# Side-chain replacements in a nanobody designed against a Pseudomonas integrase

The target was an integrase from Pseudomonas, possibly represented by a single domain. Its site was largely helical, with a patch of leucines and a glycine loop bordered by charged side chains.

Target sequence: MDVVKTLKPGKNGTKRLVEIYGDDLVAVRYRLDSKRQLSYTTVELIIERKPAPDKGINRTAQRIYQNRQTVGLRILRHETDLQRLVKSHGAKWQPARQVWLMRRGDAIKLGLSERIIEP

Starting nanobody sequence: QVQLVESGGGLVQAGGSLTLSCVASGRTSSIRYMGWFRQAPGKEREFVAAILLTADYTNYADSVKGRFTISRDDAKNTVYLQMNSLKPEETAVYYCAAARNINFEKNPERALYWGQGTQVTVSS

Folding the sequences together gives this model.
Amino acid sequence: MDVVKTLKPGKNGTKRLVEIYGDDLVAVRYRLDSKRQLSYTTVELIIERKPAPDKGINRTAQRIYQNRQTVGLRILRHETDLQRLVKSHGAKWQPARQVWLMRRGDAIKLGLSERIIEP
Amino acid sequence: QVQLVESGGGLVQAGGSLTLSCVASGRTSSIRYMGWFRQAPGKEREFVAAILLTADYTNYADSVKGRFTISRDDAKNTVYLQMNSLKPEETAVYYCAAARNINFEKNPERALYWGQGTQVTVSS
């Protein structure tokens, strides 16, 4: 899903979203998924503010947090052996998004980090 | 760095069998897959088989399914390719490869490490 346009808060077309999200709004992005013939409007939000820790601790905490998050995996219909692999390691099929859901850390362990669908 | 050393190549008659070995040494903690590619004279390097090192997963090129078996011995950091019912068109240099990501199967440039190759010759 490709970003085709990014608007900063306050630009024309963002007024409603600024009213909804306020100072948490970082950006509004328009996206195109040509395979599904869909366009999306997405927002980037600040969800947590805290003091910046020292560099080493911050990086470690971010890695742990990211590895626990559930991510979508790009696995094609004909890649049935790969589907069995991720299913046997706890992945769940999500029909609405047509992706396999798995923890990021597990996907990396299986060598599937380049199959992760990023926002 | 990871070094890959292939062995087991040679001359075999059509219908025969051969086992290739690839020993990995060095800092192997970053690799997730090992596999085999082959390159016949005048042709592009093609995928043969791959094995995941952290779970039970193997993949084979359609042309070798049922005849070739990839396996591993974790204690020896070694991957094997058992090749049965060999055909003359399978004459090639066979290369061991190691990768972090599964994408190397279709994109050999994504492999992190390569061996120097071992010749397999299948006579009629």
């Amino acid at each position: 899903m490709d970003v085709v346009k990014t608007l900063k808060p306050g630009k024309n077309g963002t007024k409603r979203l600024v009213e909804i999200y306020g100072d948490d709004l970082v950006a509004v992005r328009y996206r195109l998924d040509s395979k599904r013939q869909l366009s999306y409007t997405t927002v980037e939000l600040i969800i947590e503010r805290k003091p910046a820790p020292d560099k080493g601790i911050n990086r470690t905490a971010q890695r742990i947090y990211q590895n626990r998050q559930t991510v979508g995996l790009r696995i094609l219909r004909h890649e049935t052996d790969l589907q069995r692999l991720v299913k046997s390691h706890g992945a769940k099929w999500q029909p609405a998004r047509q992706v396999w859901l798995m923890r990021r850390g597990d996907a990396i362990k299986l060598g599937l980090s380049e199959r992760i669908i990023e926002p | 760095q990871v070094q890959l050393v292939e062995s087991g190549g040679g001359l075999v008659q059509a219908g025969g069998s051969l086992t290739l070995s690839c020993v990995a040494s060095g800092r192997t903690s970053s690799i997730r897959y090992m596999g085999w590619f082959r390159q016949a004279p005048g042709k592009e390097r093609e995928f043969v088989a791959a094995i995941l090192l952290t779970a039970d997963y193997t993949n084979y090129a359609d042309s070798v399914k049922g005849r070739f078996t990839i396996s591993r011995d974790d204690a020896k950091n070694t991957v094997y390719l058992q090749m049965n019912s060999l055909k003359p068109e399978e004459t090639a240099v066979y290369y061991c490869a190691a990768a972090r990501n599964i994408n190397f199967e279709k994109n050999p440039e994504r492999a992190l490490y390569w061996g120097q190759g071992t010749q397999v010759t299948v006579s009629s």

All structures and binding outcomes here were computational estimates, and none was measured. Residues were numbered sequentially along each chain, not by an antibody convention. Each mutant was made from, and compared with, the best design so far, termed the baseline.

## 1. Thr54→Asp + Asp56→Ile

This mutant ranked far worse than the starting design and was discarded. In the binder's CDR2, Thr54 had hydrogen-bonded to the backbone of target Lys109, while Asp56 only grazed target Leu85. The mutant could not be placed reliably, leaving its contacts unknown. Aspartate lacks threonine's hydroxyl donor and may have been a poor partner for that backbone, although either replacement could have been responsible.

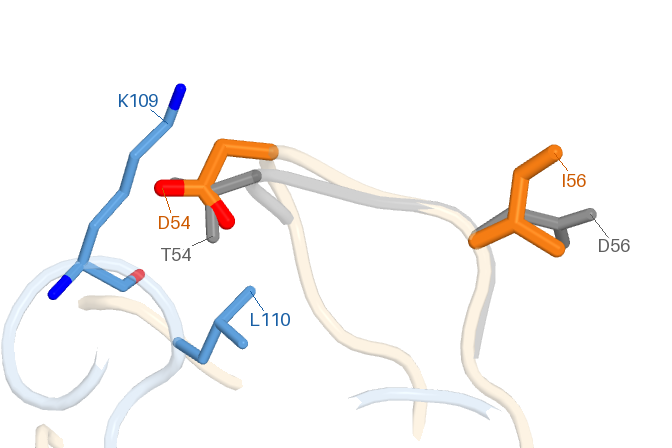
Thr54→Asp + Asp56→Ile beside target Lys109 and Leu110, with old side chains in gray, new ones in orange and target residues in blue. The close-ups each come from a single predicted structure, whose polar contacts are dashed; the discussion ignores those that don't recur across predictions.

## 2. Thr54→Ile + Arg110→Tyr

The pair was predicted to be harmful, so the baseline stood. Binder Thr54 had bonded to the target's Lys109 backbone, and Arg110 in CDR3 had formed a salt bridge with target Glu114. No dependable complex emerged. Isoleucine keeps threonine's branching without its hydroxyl, and tyrosine carries no positive charge, so both polar links were probably forfeited.

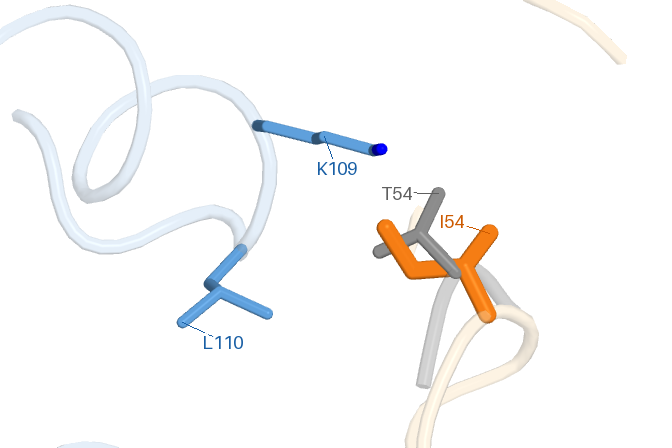
Thr54→Ile beside target Lys109 and Leu110.

## 3. Thr54→Lys + Tyr57→Asn

Much weaker binding was predicted, and neither replacement was kept. Tyr57 in CDR2 had rested against target Asp81, Leu82 and Leu85. The new arrangement was uncertain, but a small, polar asparagine would presumably cover those leucines poorly. Lysine also put a long, positive side chain where binder Thr54 had approached target Lys109.

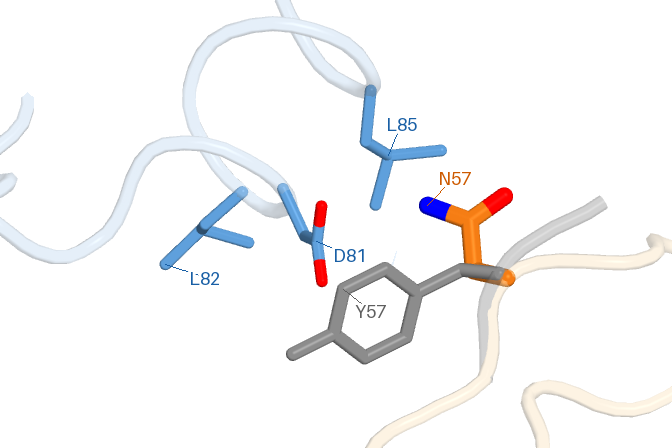
Tyr57→Asn with target Asp81, Leu82 and Leu85.

## 4. Asn103→Asp + Arg110→Lys

This mutant ranked better and became the baseline. In CDR3, Asn103 had hydrogen-bonded to target Glu114 and Arg115. Asp103 instead formed a salt bridge with Arg115, while lying close to the like-charged Glu114. Binder Lys110 preserved the bridge that arginine had made to Glu114. The added charge pair plausibly outweighed the repulsion, perhaps with lysine offsetting the neighbouring acids, but the two contributions were not separated.

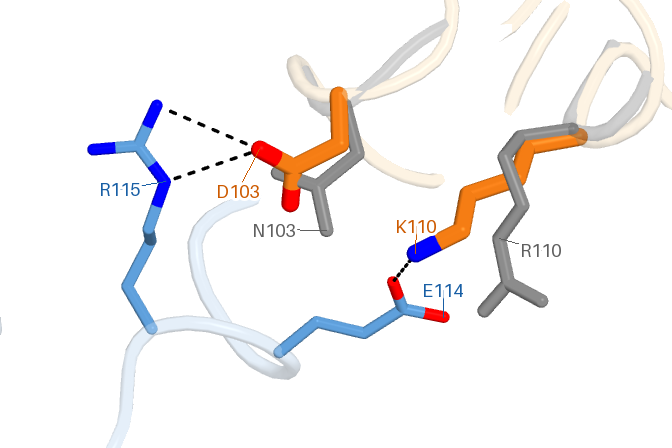
Asn103→Asp + Arg110→Lys with target Glu114 and Arg115.

## 5. Leu52→Thr + Tyr57→Val

These replacements were predicted to be very harmful and were dropped. Both lay in CDR2, where Leu52 had packed against target Leu85 and Leu110, and Tyr57 against target Asp81, Leu82 and Leu85. Modelling gave no trustworthy placement. Threonine and valine are short and branch near the backbone, so together they may have failed to reach across the leucine patch.

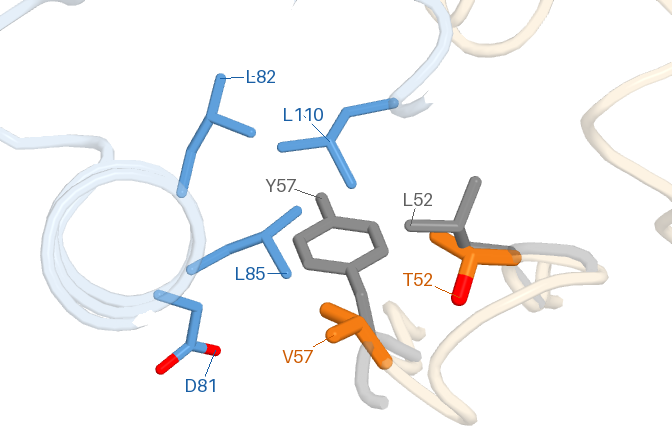
Leu52→Thr + Tyr57→Val near target Asp81, Leu82, Leu85 and Leu110.

## 6. Tyr33→Trp + Tyr57→Leu

The mutant ranked far worse, leaving the baseline unchanged. Tyr33 in CDR1 had hydrogen-bonded to the backbone of target Leu110 and lain against Gly111. The new contacts could not be established. Tryptophan is bulkier and lacks the hydroxyl, which may have spoiled this fit, while leucine at binder position 57 offered no flat ring to target Leu82 and Leu85.

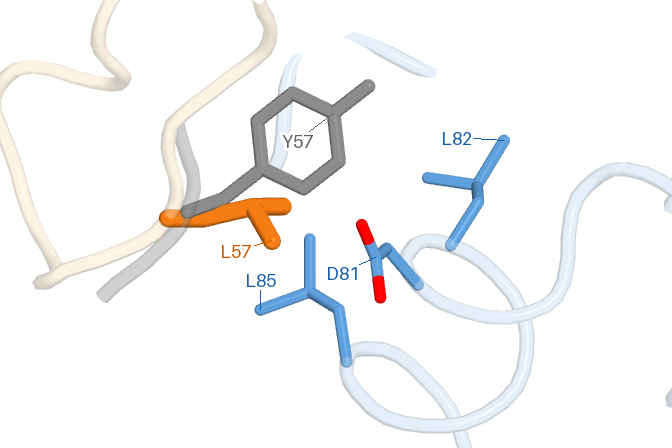
Tyr57→Leu beside target Asp81, Leu82 and Leu85.

## 7. Tyr57→Phe + Thr58→Gln

Tighter binding was predicted, and both replacements entered the baseline. In CDR2, Phe57 covered target Asp81, Leu82 and Leu85 just as tyrosine had. Binder Thr58 had brushed Asp81, whereas Gln58 made no persistent contact. The hydroxyl at position 57 thus appeared dispensable. A less polar ring might have suited the leucines, but the contacts did not explain the gain or show which replacement supplied it.

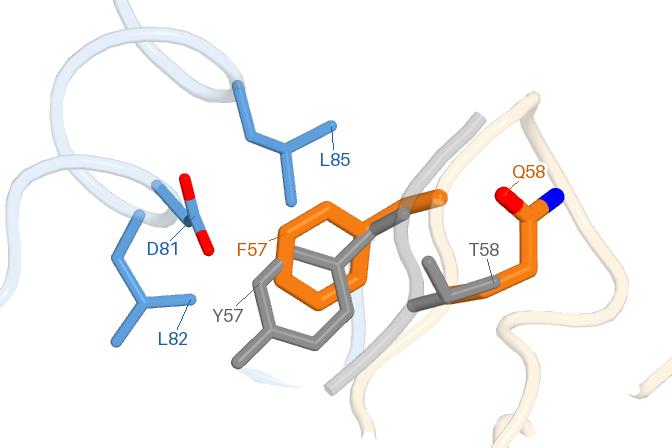
Tyr57→Phe + Thr58→Gln with target Asp81, Leu82 and Leu85.

## 8. Arg32→Leu + Leu52→Thr

This combination ranked far worse and was set aside. Arg32 in CDR1 had hydrogen-bonded to the backbone of target Ile108 and leaned on Lys109 and Gly111. The mutant's position was unresolved. A leucine side chain cannot donate such a bond, and threonine at binder position 52 offered less nonpolar surface to target Leu85 and Leu110, so both loops may have lost their hold.

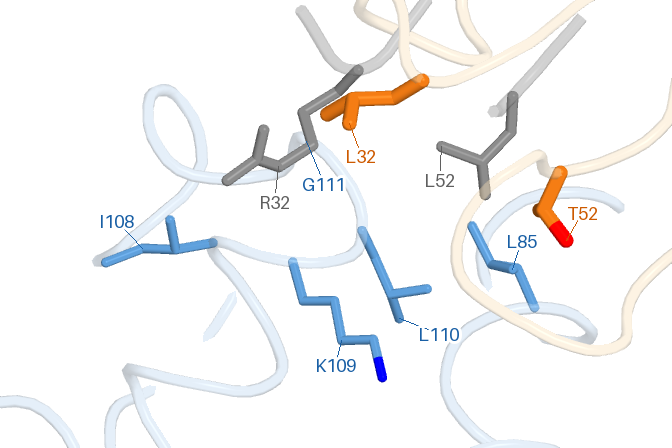
Arg32→Leu + Leu52→Thr near target Leu85 and Ile108 through Gly111.

## 9. Asn101→Asp + Glu105→Val

The pair was predicted to be helpful and was carried forward. In CDR3, Asn101 had hydrogen-bonded to target Ser113 and to the backbones of Ser113 and Glu114. Asp101 kept the Ser113 bonds and the packing against Glu114, and added packing against target Gly111. It gave up the Glu114 backbone bond and brought a like charge near that residue, while binder Ile102 lost contact with target Leu112.

A carboxylate often suits the exposed backbone amides at the start of a helix, which may have applied at Ser113. Binder position 105 made no lasting contact before or after, although removing its charge could have helped indirectly.

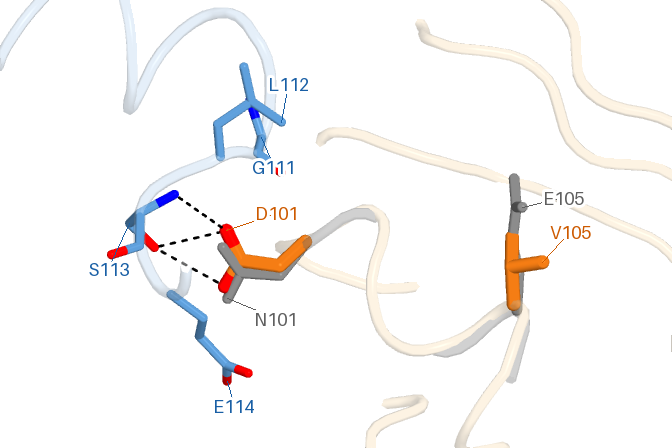
Asn101→Asp + Glu105→Val with target Gly111, Leu112, Ser113 and Glu114.

## 10. Tyr33→Asn + Leu52→Thr

This mutant was predicted to bind much more weakly and was not retained. Binder Tyr33 and Leu52 had both pressed against target Leu110, with the tyrosine also bonding to its backbone. No credible binding geometry was obtained. Asparagine can form hydrogen bonds but lacks tyrosine's reach, and shortening both side chains probably left that leucine poorly covered.

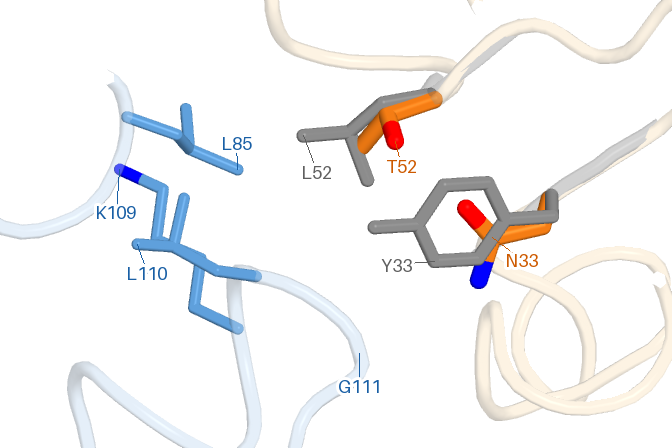
Tyr33→Asn + Leu52→Thr beside target Leu85, Lys109, Leu110 and Gly111.

## 11. Arg32→Tyr + Asp101→His

The mutant ranked worse, and the baseline held. Binder Tyr32 packed against target Ile108, Lys109 and Gly111 but lacked arginine's bond to the Ile108 backbone. Binder His101 still bonded to target Ser113 and touched Glu114, yet lost the Ser113 backbone bond and the Gly111 contact. Packing also lapsed between binder Thr54 and target Lys109, and between binder Ile102 and target Leu82. The rings apparently could not compensate for the missing backbone bonds.

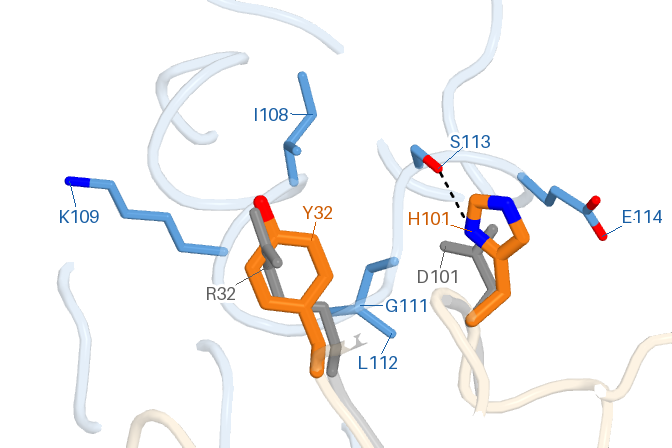
Arg32→Tyr + Asp101→His along target Ile108 through Glu114.

## 12. Arg32→Trp + Leu52→Met

The prediction was strongly harmful, and the pair was rejected. Binder Arg32 had bonded to the target's Ile108 backbone, and binder Leu52 had met target Leu85 and Leu110. Without a reliable structure, the cause remained open. A rigid indole may have been unable to mimic arginine, and methionine, though hydrophobic, is more flexible than leucine and differently shaped.

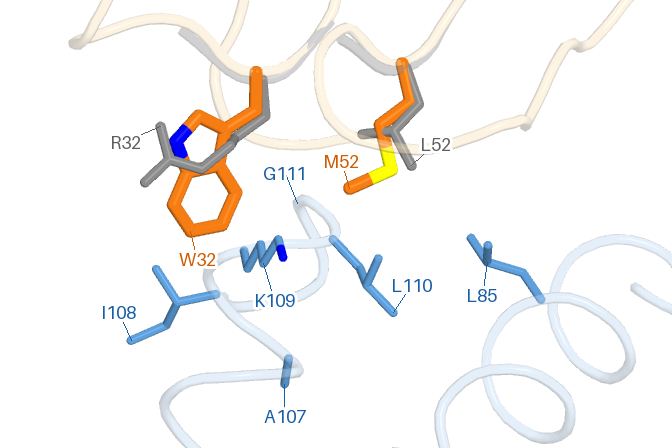
Arg32→Trp + Leu52→Met near target Leu85 and Ala107 through Gly111.

## 13. Tyr33→Ser + Phe57→Ile

This mutant ranked far worse and was abandoned. Binder Ser33 lost tyrosine's contacts with target Leu110 and Gly111, although Ile57 still reached target Asp81, Leu82 and Leu85. The nanobody shifted: its Arg32 bonded to the backbone of target Lys109 instead of Ile108, its Thr54 gained packing and a backbone bond at target Leu110, and its Leu52 left target Leu85 and Leu110. One or both rings may therefore have held CDR2 in register over the leucines.

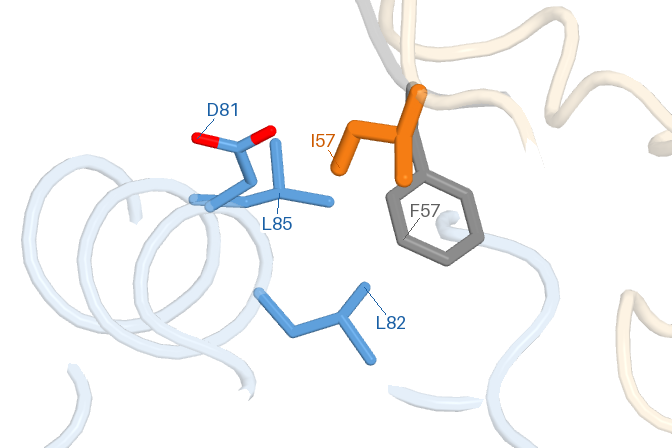
Phe57→Ile with target Asp81, Leu82 and Leu85.

## 14. Tyr33→Lys + Arg100→Ser

Predicted binding was much weaker, so the baseline was kept. Binder Tyr33 had fitted against target Leu110 and Gly111, whereas Arg100 in CDR3 had only skimmed Gly111. The mutant had no well-defined placement. Losing the ring and its backbone hydrogen bond seemed the likelier cause, though Arg100 might also have supported its own loop.

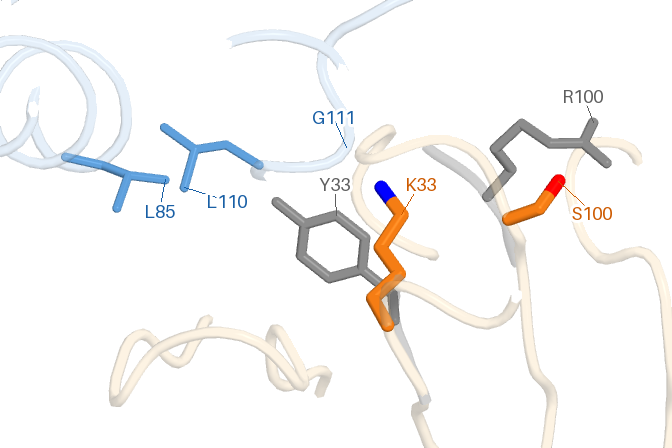
Tyr33→Lys + Arg100→Ser near target Leu85, Leu110 and Gly111.

## 15. Ile102→Phe + Asp103→Tyr

The pair ranked far worse and was not adopted. In CDR3, Phe102 retained isoleucine's packing against target Leu82 and its main-chain bond to Gly111. Binder Tyr103 lay against target Glu114, losing aspartate's packing and salt bridge with Arg115. Nearby, binder Asp101 lost its bond to the target's Ser113 side chain but gained Leu112 packing and a Glu114 backbone bond. The like-charge approaches to Glu114 disappeared, suggesting that the lost polar links mattered more than the relieved repulsion, although the bulk of Phe102 may have contributed.

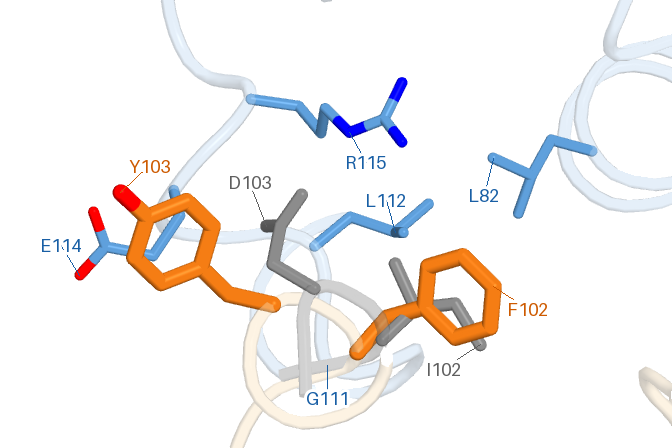
Ile102→Phe + Asp103→Tyr with target Leu82, Gly111, Leu112, Glu114 and Arg115.

## The final design and the preferences of the site

The best design was mutant 9, carrying Tyr57→Phe + Thr58→Gln + Asn101→Asp + Asn103→Asp + Glu105→Val + Arg110→Lys. It ranked far better than the start, and its interface was predicted with moderate confidence.

Final sequence: QVQLVESGGGLVQAGGSLTLSCVASGRTSSIRYMGWFRQAPGKEREFVAAILLTADFQNYADSVKGRFTISRDDAKNTVYLQMNSLKPEETAVYYCAAARDIDFVKNPEKALYWGQGTQVTVSS

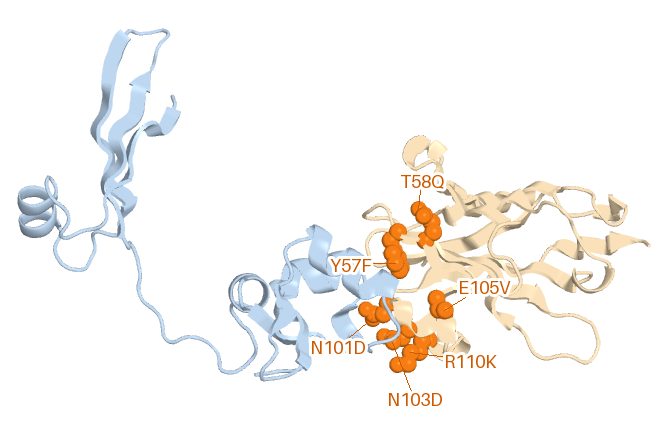
The final complex, with the target in pale blue, the binder in pale orange and side chains that differ from the start as orange spheres.

Because replacements came in pairs, preferences at single positions remained inferences. Over the target's leucines, the predictions favored binder Leu52 and an aromatic ring at position 57, with Ile102 also covering target Leu82. Along the target backbone from Ile108 to Leu110, they favored the hydrogen-bonding side chains of binder Arg32, Tyr33 and Thr54; every mutant that altered one of these ranked worse.

At the polar edge, the predictions favored binder Asp101 against target Ser113, Asp103 against target Arg115, and a positive side chain at binder position 110 against target Glu114. They argued against shrinking the hydrophobic contacts, replacing the side chains that bonded to the target backbone, and putting bulky rings in place of the charged CDR3 contacts.